# Mutating a nanobody against an acidic site on an MmcQ/YjbR protein

The site posed a problem of mixed chemistry. Aspartates and glutamates lay across its helices and loops, interspersed with small hydrophobic patches, histidines and an arginine. Carboxylates are costly to take out of water unless they receive hydrogen bonds or a countercharge, so a binder had to satisfy them while also covering the nonpolar surface in between.

The target was an MmcQ/YjbR family DNA-binding protein from an Acidimicrobiia bacterium, possibly a single domain of it, and the binder was a 124-residue nanobody. All structures and outcomes here were computed, and none was checked by experiment.

Target sequence: MTIESRRQRLIELAESLPEVTVEPGGDDNDHLGLSVRDRRFGWYLEDHHDDGVIALTCKAPPGVNTELADADPDRFFIPSYTGPRGWIGVRLDLNEVDWDHIDHLLEDAYRLTAPKSLVTQMEDNRPLP

Starting nanobody: QVQLVESGGGLVQAGGSLRLSCAASERTKPSLYMGWFRQAPGKEREFVAAISWTGGLIDYADSVKGRFTISRDNNKNTISLQMNSLKPEDTAVYYCAAQYYFLGLVLESRVVHWGQGTQVTVSS

Residues are numbered sequentially along each chain, without an antibody numbering scheme, and all mutations are in the binder. In the starting model, CDR1 lay against target A71, D72, F76 and D98, while CDR2 gathered around target E67. CDR3 stretched from target V64 and L68 to the helix bearing H104, D108 and R111. Each step was made on the best design so far and compared with it.

## Step 1: Y100K+Y101W

Y100K+Y101W was predicted to diminish binding sharply. In CDR3, Y100 had hydrogen-bonded to target D98 and rested on D100, H101 and H104, while binder Y101 covered target V64, E67 and L68. The variant could not be placed reliably. Lysine suited the local charge but lacked a flat ring, and tryptophan needed more room, so either could have been responsible.

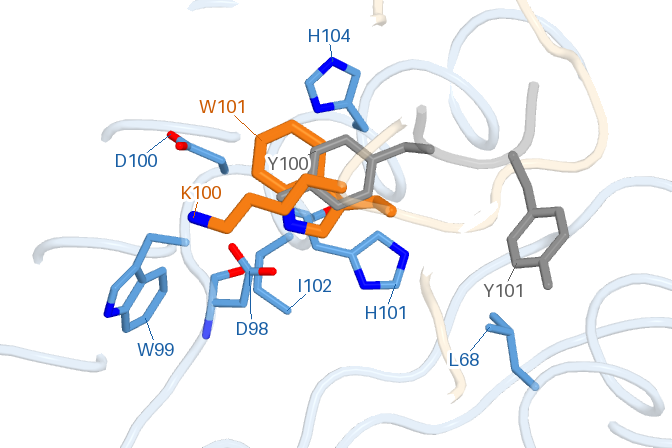
Y100K+Y101W laid onto the earlier pose near target L68, D98, H101 and H104, with old side chains gray, new ones orange and target residues blue. These views use one predicted model apiece and draw its polar contacts as dashes; the text goes by what most predictions agree on, which may be fewer bonds.

## Step 2: G55F

G55F ranked far worse. The CDR2 glycine had only grazed target E67, yet with phenylalanine there the model found no convincing complex. Glycine permits backbone angles that other residues resist, so it may have shaped the loop that held E67.

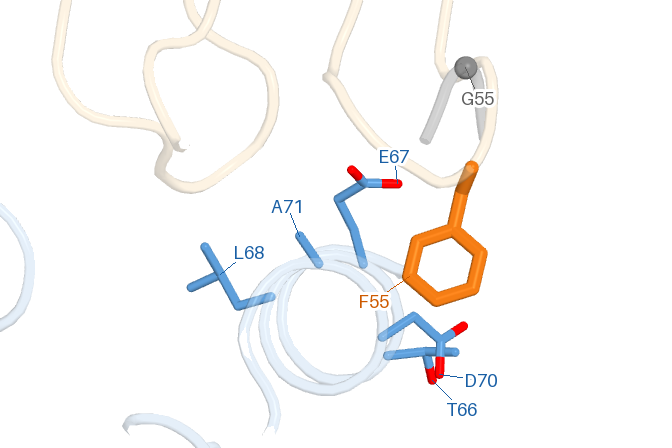
G55F laid onto the earlier pose beside target T66, E67, D70 and A71.

## Step 3: T54R+F102Y

T54R+F102Y was predicted to be very harmful. Binder T54 had hydrogen-bonded to target E67 through both backbone and side chain, and touched D70 and A71. Binder F102 had leaned on target D108 and R111. No dependable pose remained. Losing threonine's short, well-placed hydroxyl was a plausible cause, although the added hydroxyl at 102 was not tested separately.

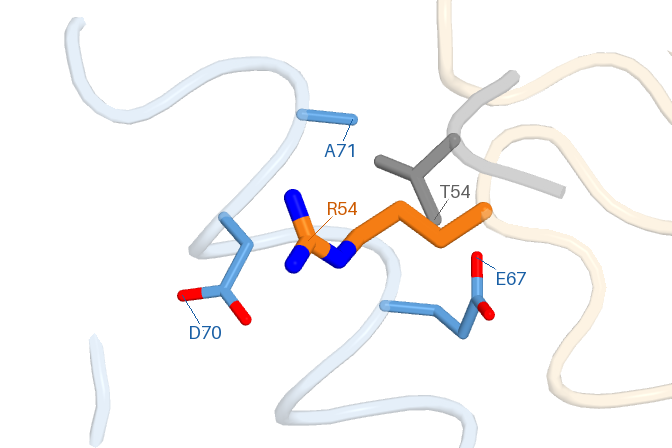
T54R near target E67, D70 and A71.

## Step 4: Y100F

Y100F was predicted to be harmless but brought no gain, and it was not kept. Phenylalanine stayed against target H101 and H104, giving up the hydrogen bond to D98 and the contact with D100. Binder S31 also left target F76. The unchanged rank suggested that the ring mattered more than its hydroxyl.

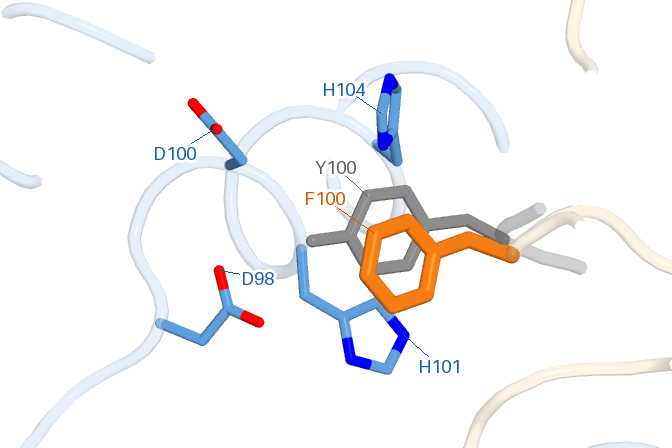
Y100F among target D98, D100, H101 and H104.

## Step 5: F102T+G104I

With F102T+G104I, the design ranked about level, and neither mutation was carried forward. Threonine only brushed target P61 and D108, where phenylalanine had packed on D108 and R111. Isoleucine traded glycine's faint contact with target P61 for an equally faint one with R111, and binder Y101 gained a hydrogen bond to target E67. The ring at 102 appeared dispensable, at least in this combination.

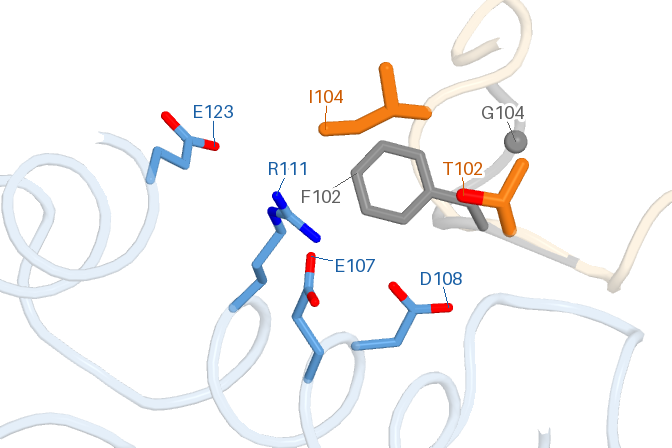
F102T+G104I near target E107, D108 and R111.

## Step 6: S52G+Y101F

S52G+Y101F ranked worse. Binder S52 had donated a hydrogen bond to target E67, and binder Y101 had covered the neighboring V64 and L68 as well as E67 itself. The pair removed hydroxyls on both sides of that glutamate, which may have left it poorly satisfied, but the pose was too uncertain to show this.

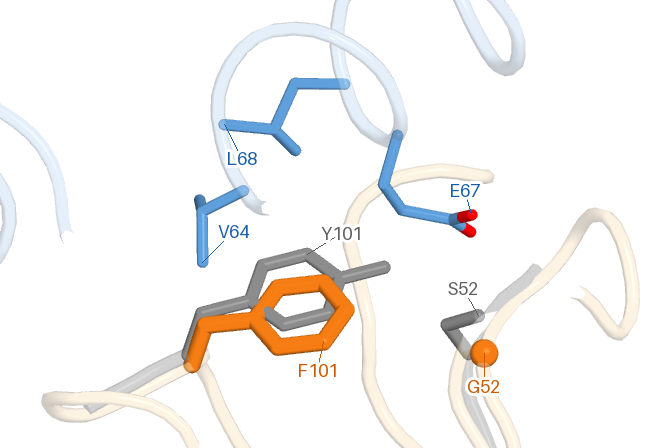
S52G+Y101F around target V64, E67 and L68.

## Step 7: G55L

G55L was predicted to diminish binding greatly. Replacing the glycine at the edge of target E67 again left no trustworthy pose. Since both an aromatic and an aliphatic side chain had fared badly, the likely problem was bulk or backbone strain in the CDR2 turn. Smaller replacements went untested.

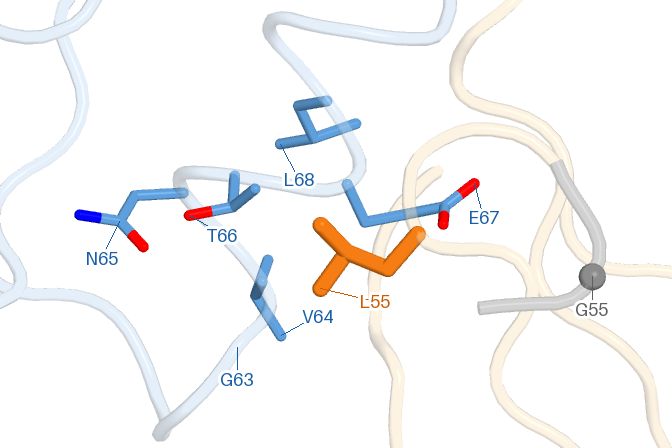
G55L laid onto the earlier pose near target G63, V64, T66 and E67.

## Step 8: S52T+L103W

The prediction for S52T+L103W was that it would be harmful. Threonine preserved serine's hydrogen bond to target E67. In CDR3, L103 had fitted among target P61, D108, R111 and L112, whereas tryptophan lay on P61, P62 and L112, away from the charged pair. Binder Y101 reached target P61, and binder L57 lost target E67. The indole may have been too large, though threonine's extra methyl could also have disturbed CDR2.

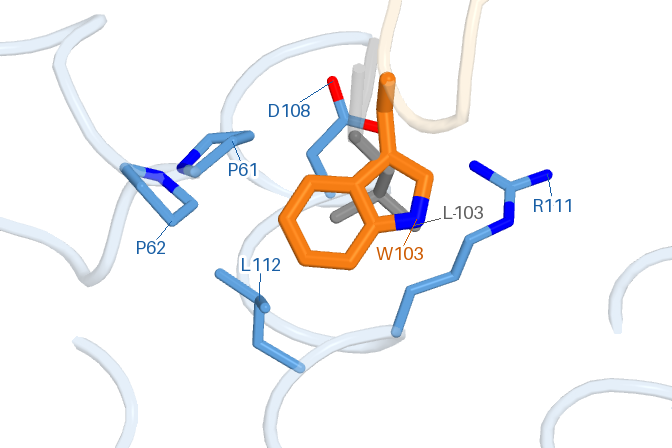
L103W near target P61, P62, D108, R111 and L112.

## Step 9: S109I

S109I left predicted binding essentially unchanged and was set aside. Binder S109 had touched target P129, and isoleucine extended that contact to L128. These residues formed the tip of the target chain, where extra hydrophobic contact may be worth little because termini are often mobile.

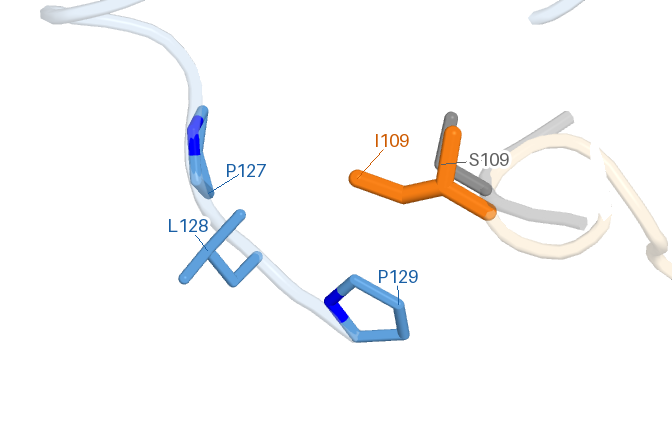
S109I beside target P127, L128 and P129.

## Step 10: Y100Q+L103K

Y100Q+L103K ranked much worse, and the model could not settle on a complex. Glutamine removed the ring that had lain on target H101 and H104. Lysine put a charge where leucine had met target P61 and L112, close to D108 but also to R111. Both mutations exchanged packing surface for flexible polar chains, and their costs could not be separated.

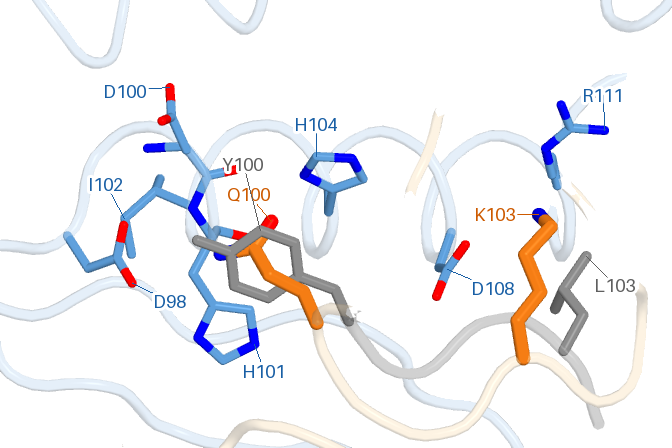
Y100Q+L103K laid onto the earlier pose near target D98, H101, H104, D108 and R111.

## Step 11: W53N

W53N was predicted to boost binding and gave the new best design so far. Asparagine retained tryptophan's backbone hydrogen bond to target E67 and its contact with A71, so neither required the indole. Binder G56 gained a backbone hydrogen bond to target E67, while binder S31 lost target F76 and binder L103 lost target R111 and L112. A smaller, turn-friendly residue may have let CDR2 close more comfortably around the glutamate.

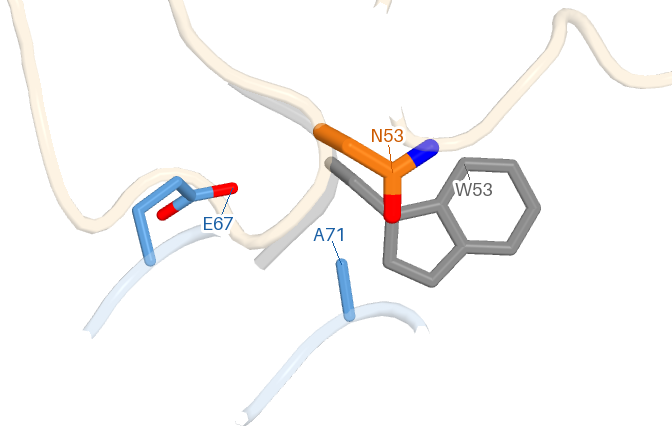
W53N beside target E67 and A71.

## Step 12: S52T+S109T

Added to the W53N design, S52T+S109T was predicted to be severely harmful. The serines had contacted target E67 and P129 respectively, and the variant had no credible pose. Position 109 had tolerated a branched isoleucine, whereas both variants containing S52T ranked lower, so suspicion fell on crowding at 52. That mutation was never isolated, however, and the earlier contacts did not explain so large a drop.

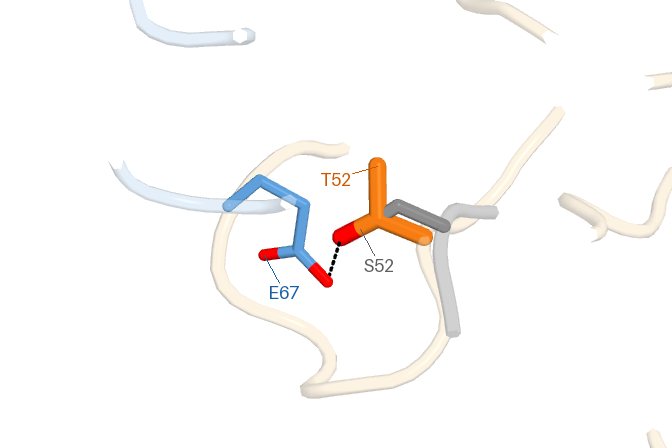
S52T beside target E67.

## Step 13: E108P

E108P probably ranked worse and was not adopted. Neither residue at this CDR3 position made lasting contact with the target. Even so, binder R110 lost its salt bridge to target D108, binder F102 left target R111, and binder G56 lost its hydrogen bond to target E67. Binder L103 gained target P61. Proline may have reshaped the loop and displaced the residues that did touch the target.

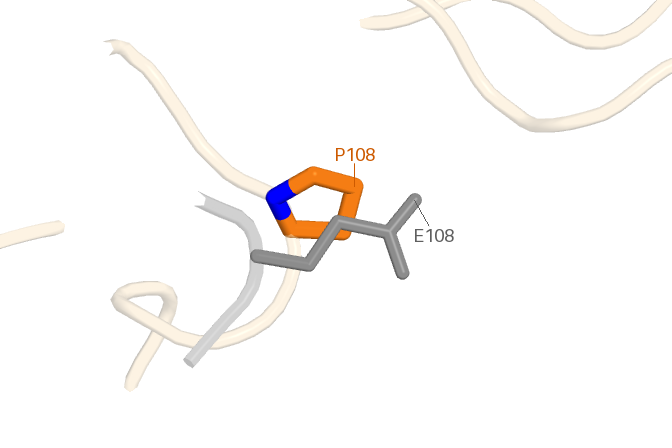
E108P, with no target residue near enough to be drawn.

## Step 14: K29R+P30M

K29R+P30M was predicted to diminish binding substantially. In CDR1, K29 had formed a salt bridge with target D98, and P30 had sat on target A71 and D72. No reliable placement survived. Arginine kept the charge but changed its geometry, while methionine removed proline's backbone restraint, and either might have unsettled the loop.

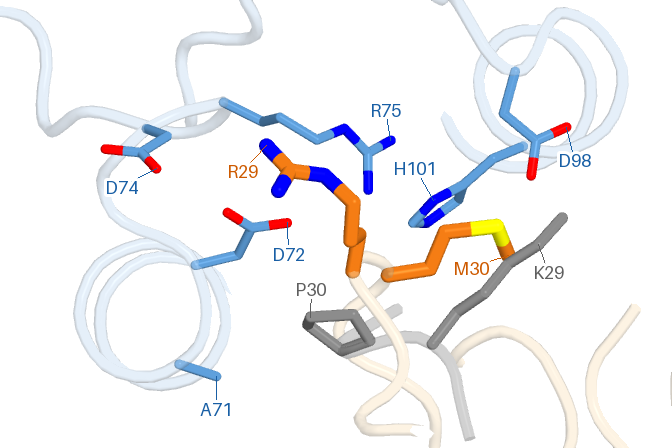
K29R+P30M near target A71, D72, R75 and D98.

## Step 15: Y101P+F102G

Y101P+F102G ranked better, and both mutations joined W53N in the best design so far. In the W53N model, binder Y101 had been barely in reach of target D108, while binder F102 covered target P61, D108, R111 and L112. Proline now packed on target H101, and glycine only skimmed P61 and D108.

Binder L103 moved onto target P61 and R111. Binder S31 exchanged target H101 for F76, and binder G56 lost its hydrogen bond to target E67. Proline followed by glycine often favors a tight turn, which may have seated the leucine in space vacated by phenylalanine. The gain could be credited only to the pair.

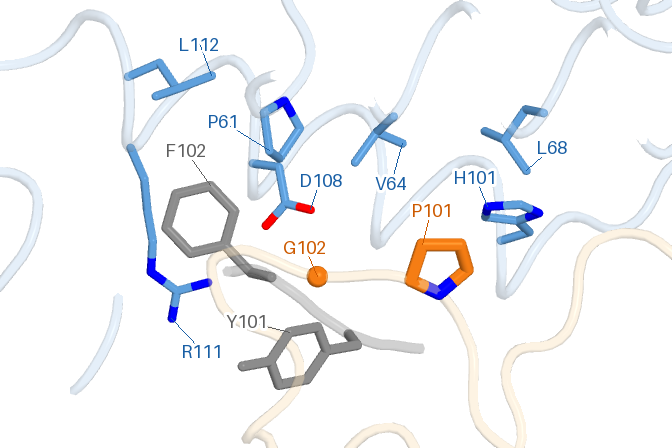
Y101P+F102G near target P61, V64, H101, D108, R111 and L112.

## Step 16: Y100H

Y100H ranked far below the design carrying W53N+Y101P+F102G. Tyrosine had hydrogen-bonded to target D98 and packed on D98, D100, H101 and H104, but histidine yielded no well-defined complex. Given that phenylalanine had been tolerated earlier, the position seemed to need a larger, less polar ring than imidazole. That reading also fitted the pairs containing Y100K and Y100Q.

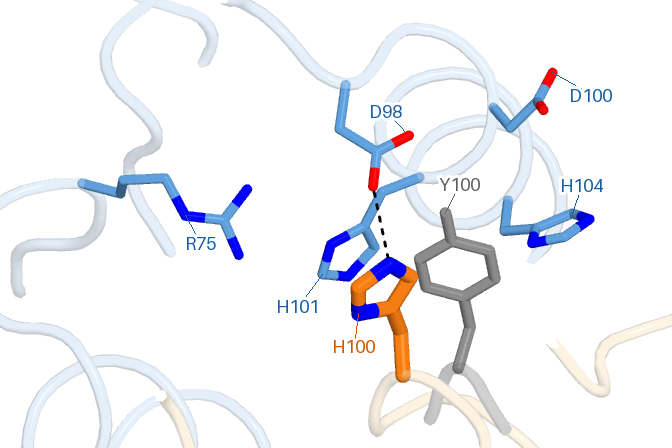
Y100H near target D98, D100, H101 and H104.

## Step 17: Y33F+G56R

Y33F+G56R was predicted to be helpful, and both mutations were kept. In CDR1, Y33 had only skirted target V64 and E67, whereas phenylalanine packed on E67. In CDR2, G56 had hardly reached target E67, and arginine now formed a salt bridge with D70, which binder T54 no longer touched. Pairing that carboxylate was an attractive explanation, but the closer ring contact may have contributed too.

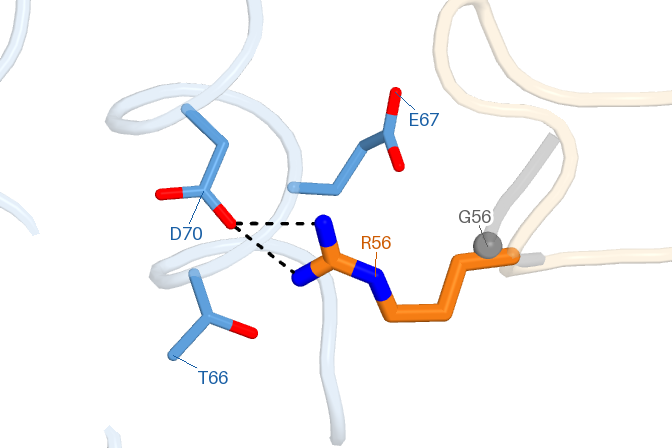
G56R near target T66, E67 and D70.

## The resulting design

The best design overall carried Y33F+W53N+G56R+Y101P+F102G. It ranked far better than the start, and its interface was predicted with confidence.

Final nanobody: QVQLVESGGGLVQAGGSLRLSCAASERTKPSLFMGWFRQAPGKEREFVAAISNTGRLIDYADSVKGRFTISRDNNKNTISLQMNSLKPEDTAVYYCAAQYPGLGLVLESRVVHWGQGTQVTVSS

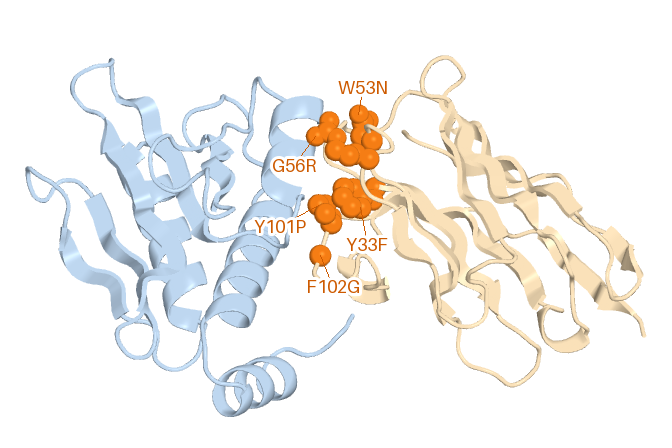
The whole final complex, with the target pale blue, the binder pale orange and side chains that differ from the start as orange spheres.

## What the predictions favor at this site

The predictions favored a compact CDR2 wrapped around target E67. Binder S52 and T54 supplied small hydroxyl side chains, N53 and T54 supplied backbone hydrogen bonds, and F33 and L57 added nonpolar cover. Position 53 did better with asparagine than tryptophan, and 55 did best as glycine.

Positive charge sat well where it could reach a carboxylate: binder K29 with target D98, R56 with target D70, and R110 with target E107 and D108, despite the nearby target R111. Only the R56 bridge was introduced here, and it came with Y33F. Variants placing lysine or arginine at the packed binder positions 54, 100 or 103 all ranked far worse, though each carried a second mutation.

In CDR3, the models favored tyrosine or phenylalanine at 100 against target H101 and H104, a proline-glycine pair at 101 and 102, and leucine at 103 against target P61, R111 and L112. The proline lay on target V64 in the final model. In CDR1, binder P30 and S31 covered target A71, D72 and F76.

The clearest things to avoid were bulk at binder position 55 and histidine at 100. Replacing S52, changing K29 and P30 together, or putting proline at 108 also looked unfavorable on less direct or less certain evidence, and added hydrophobic contact with the target's tail brought no predicted gain.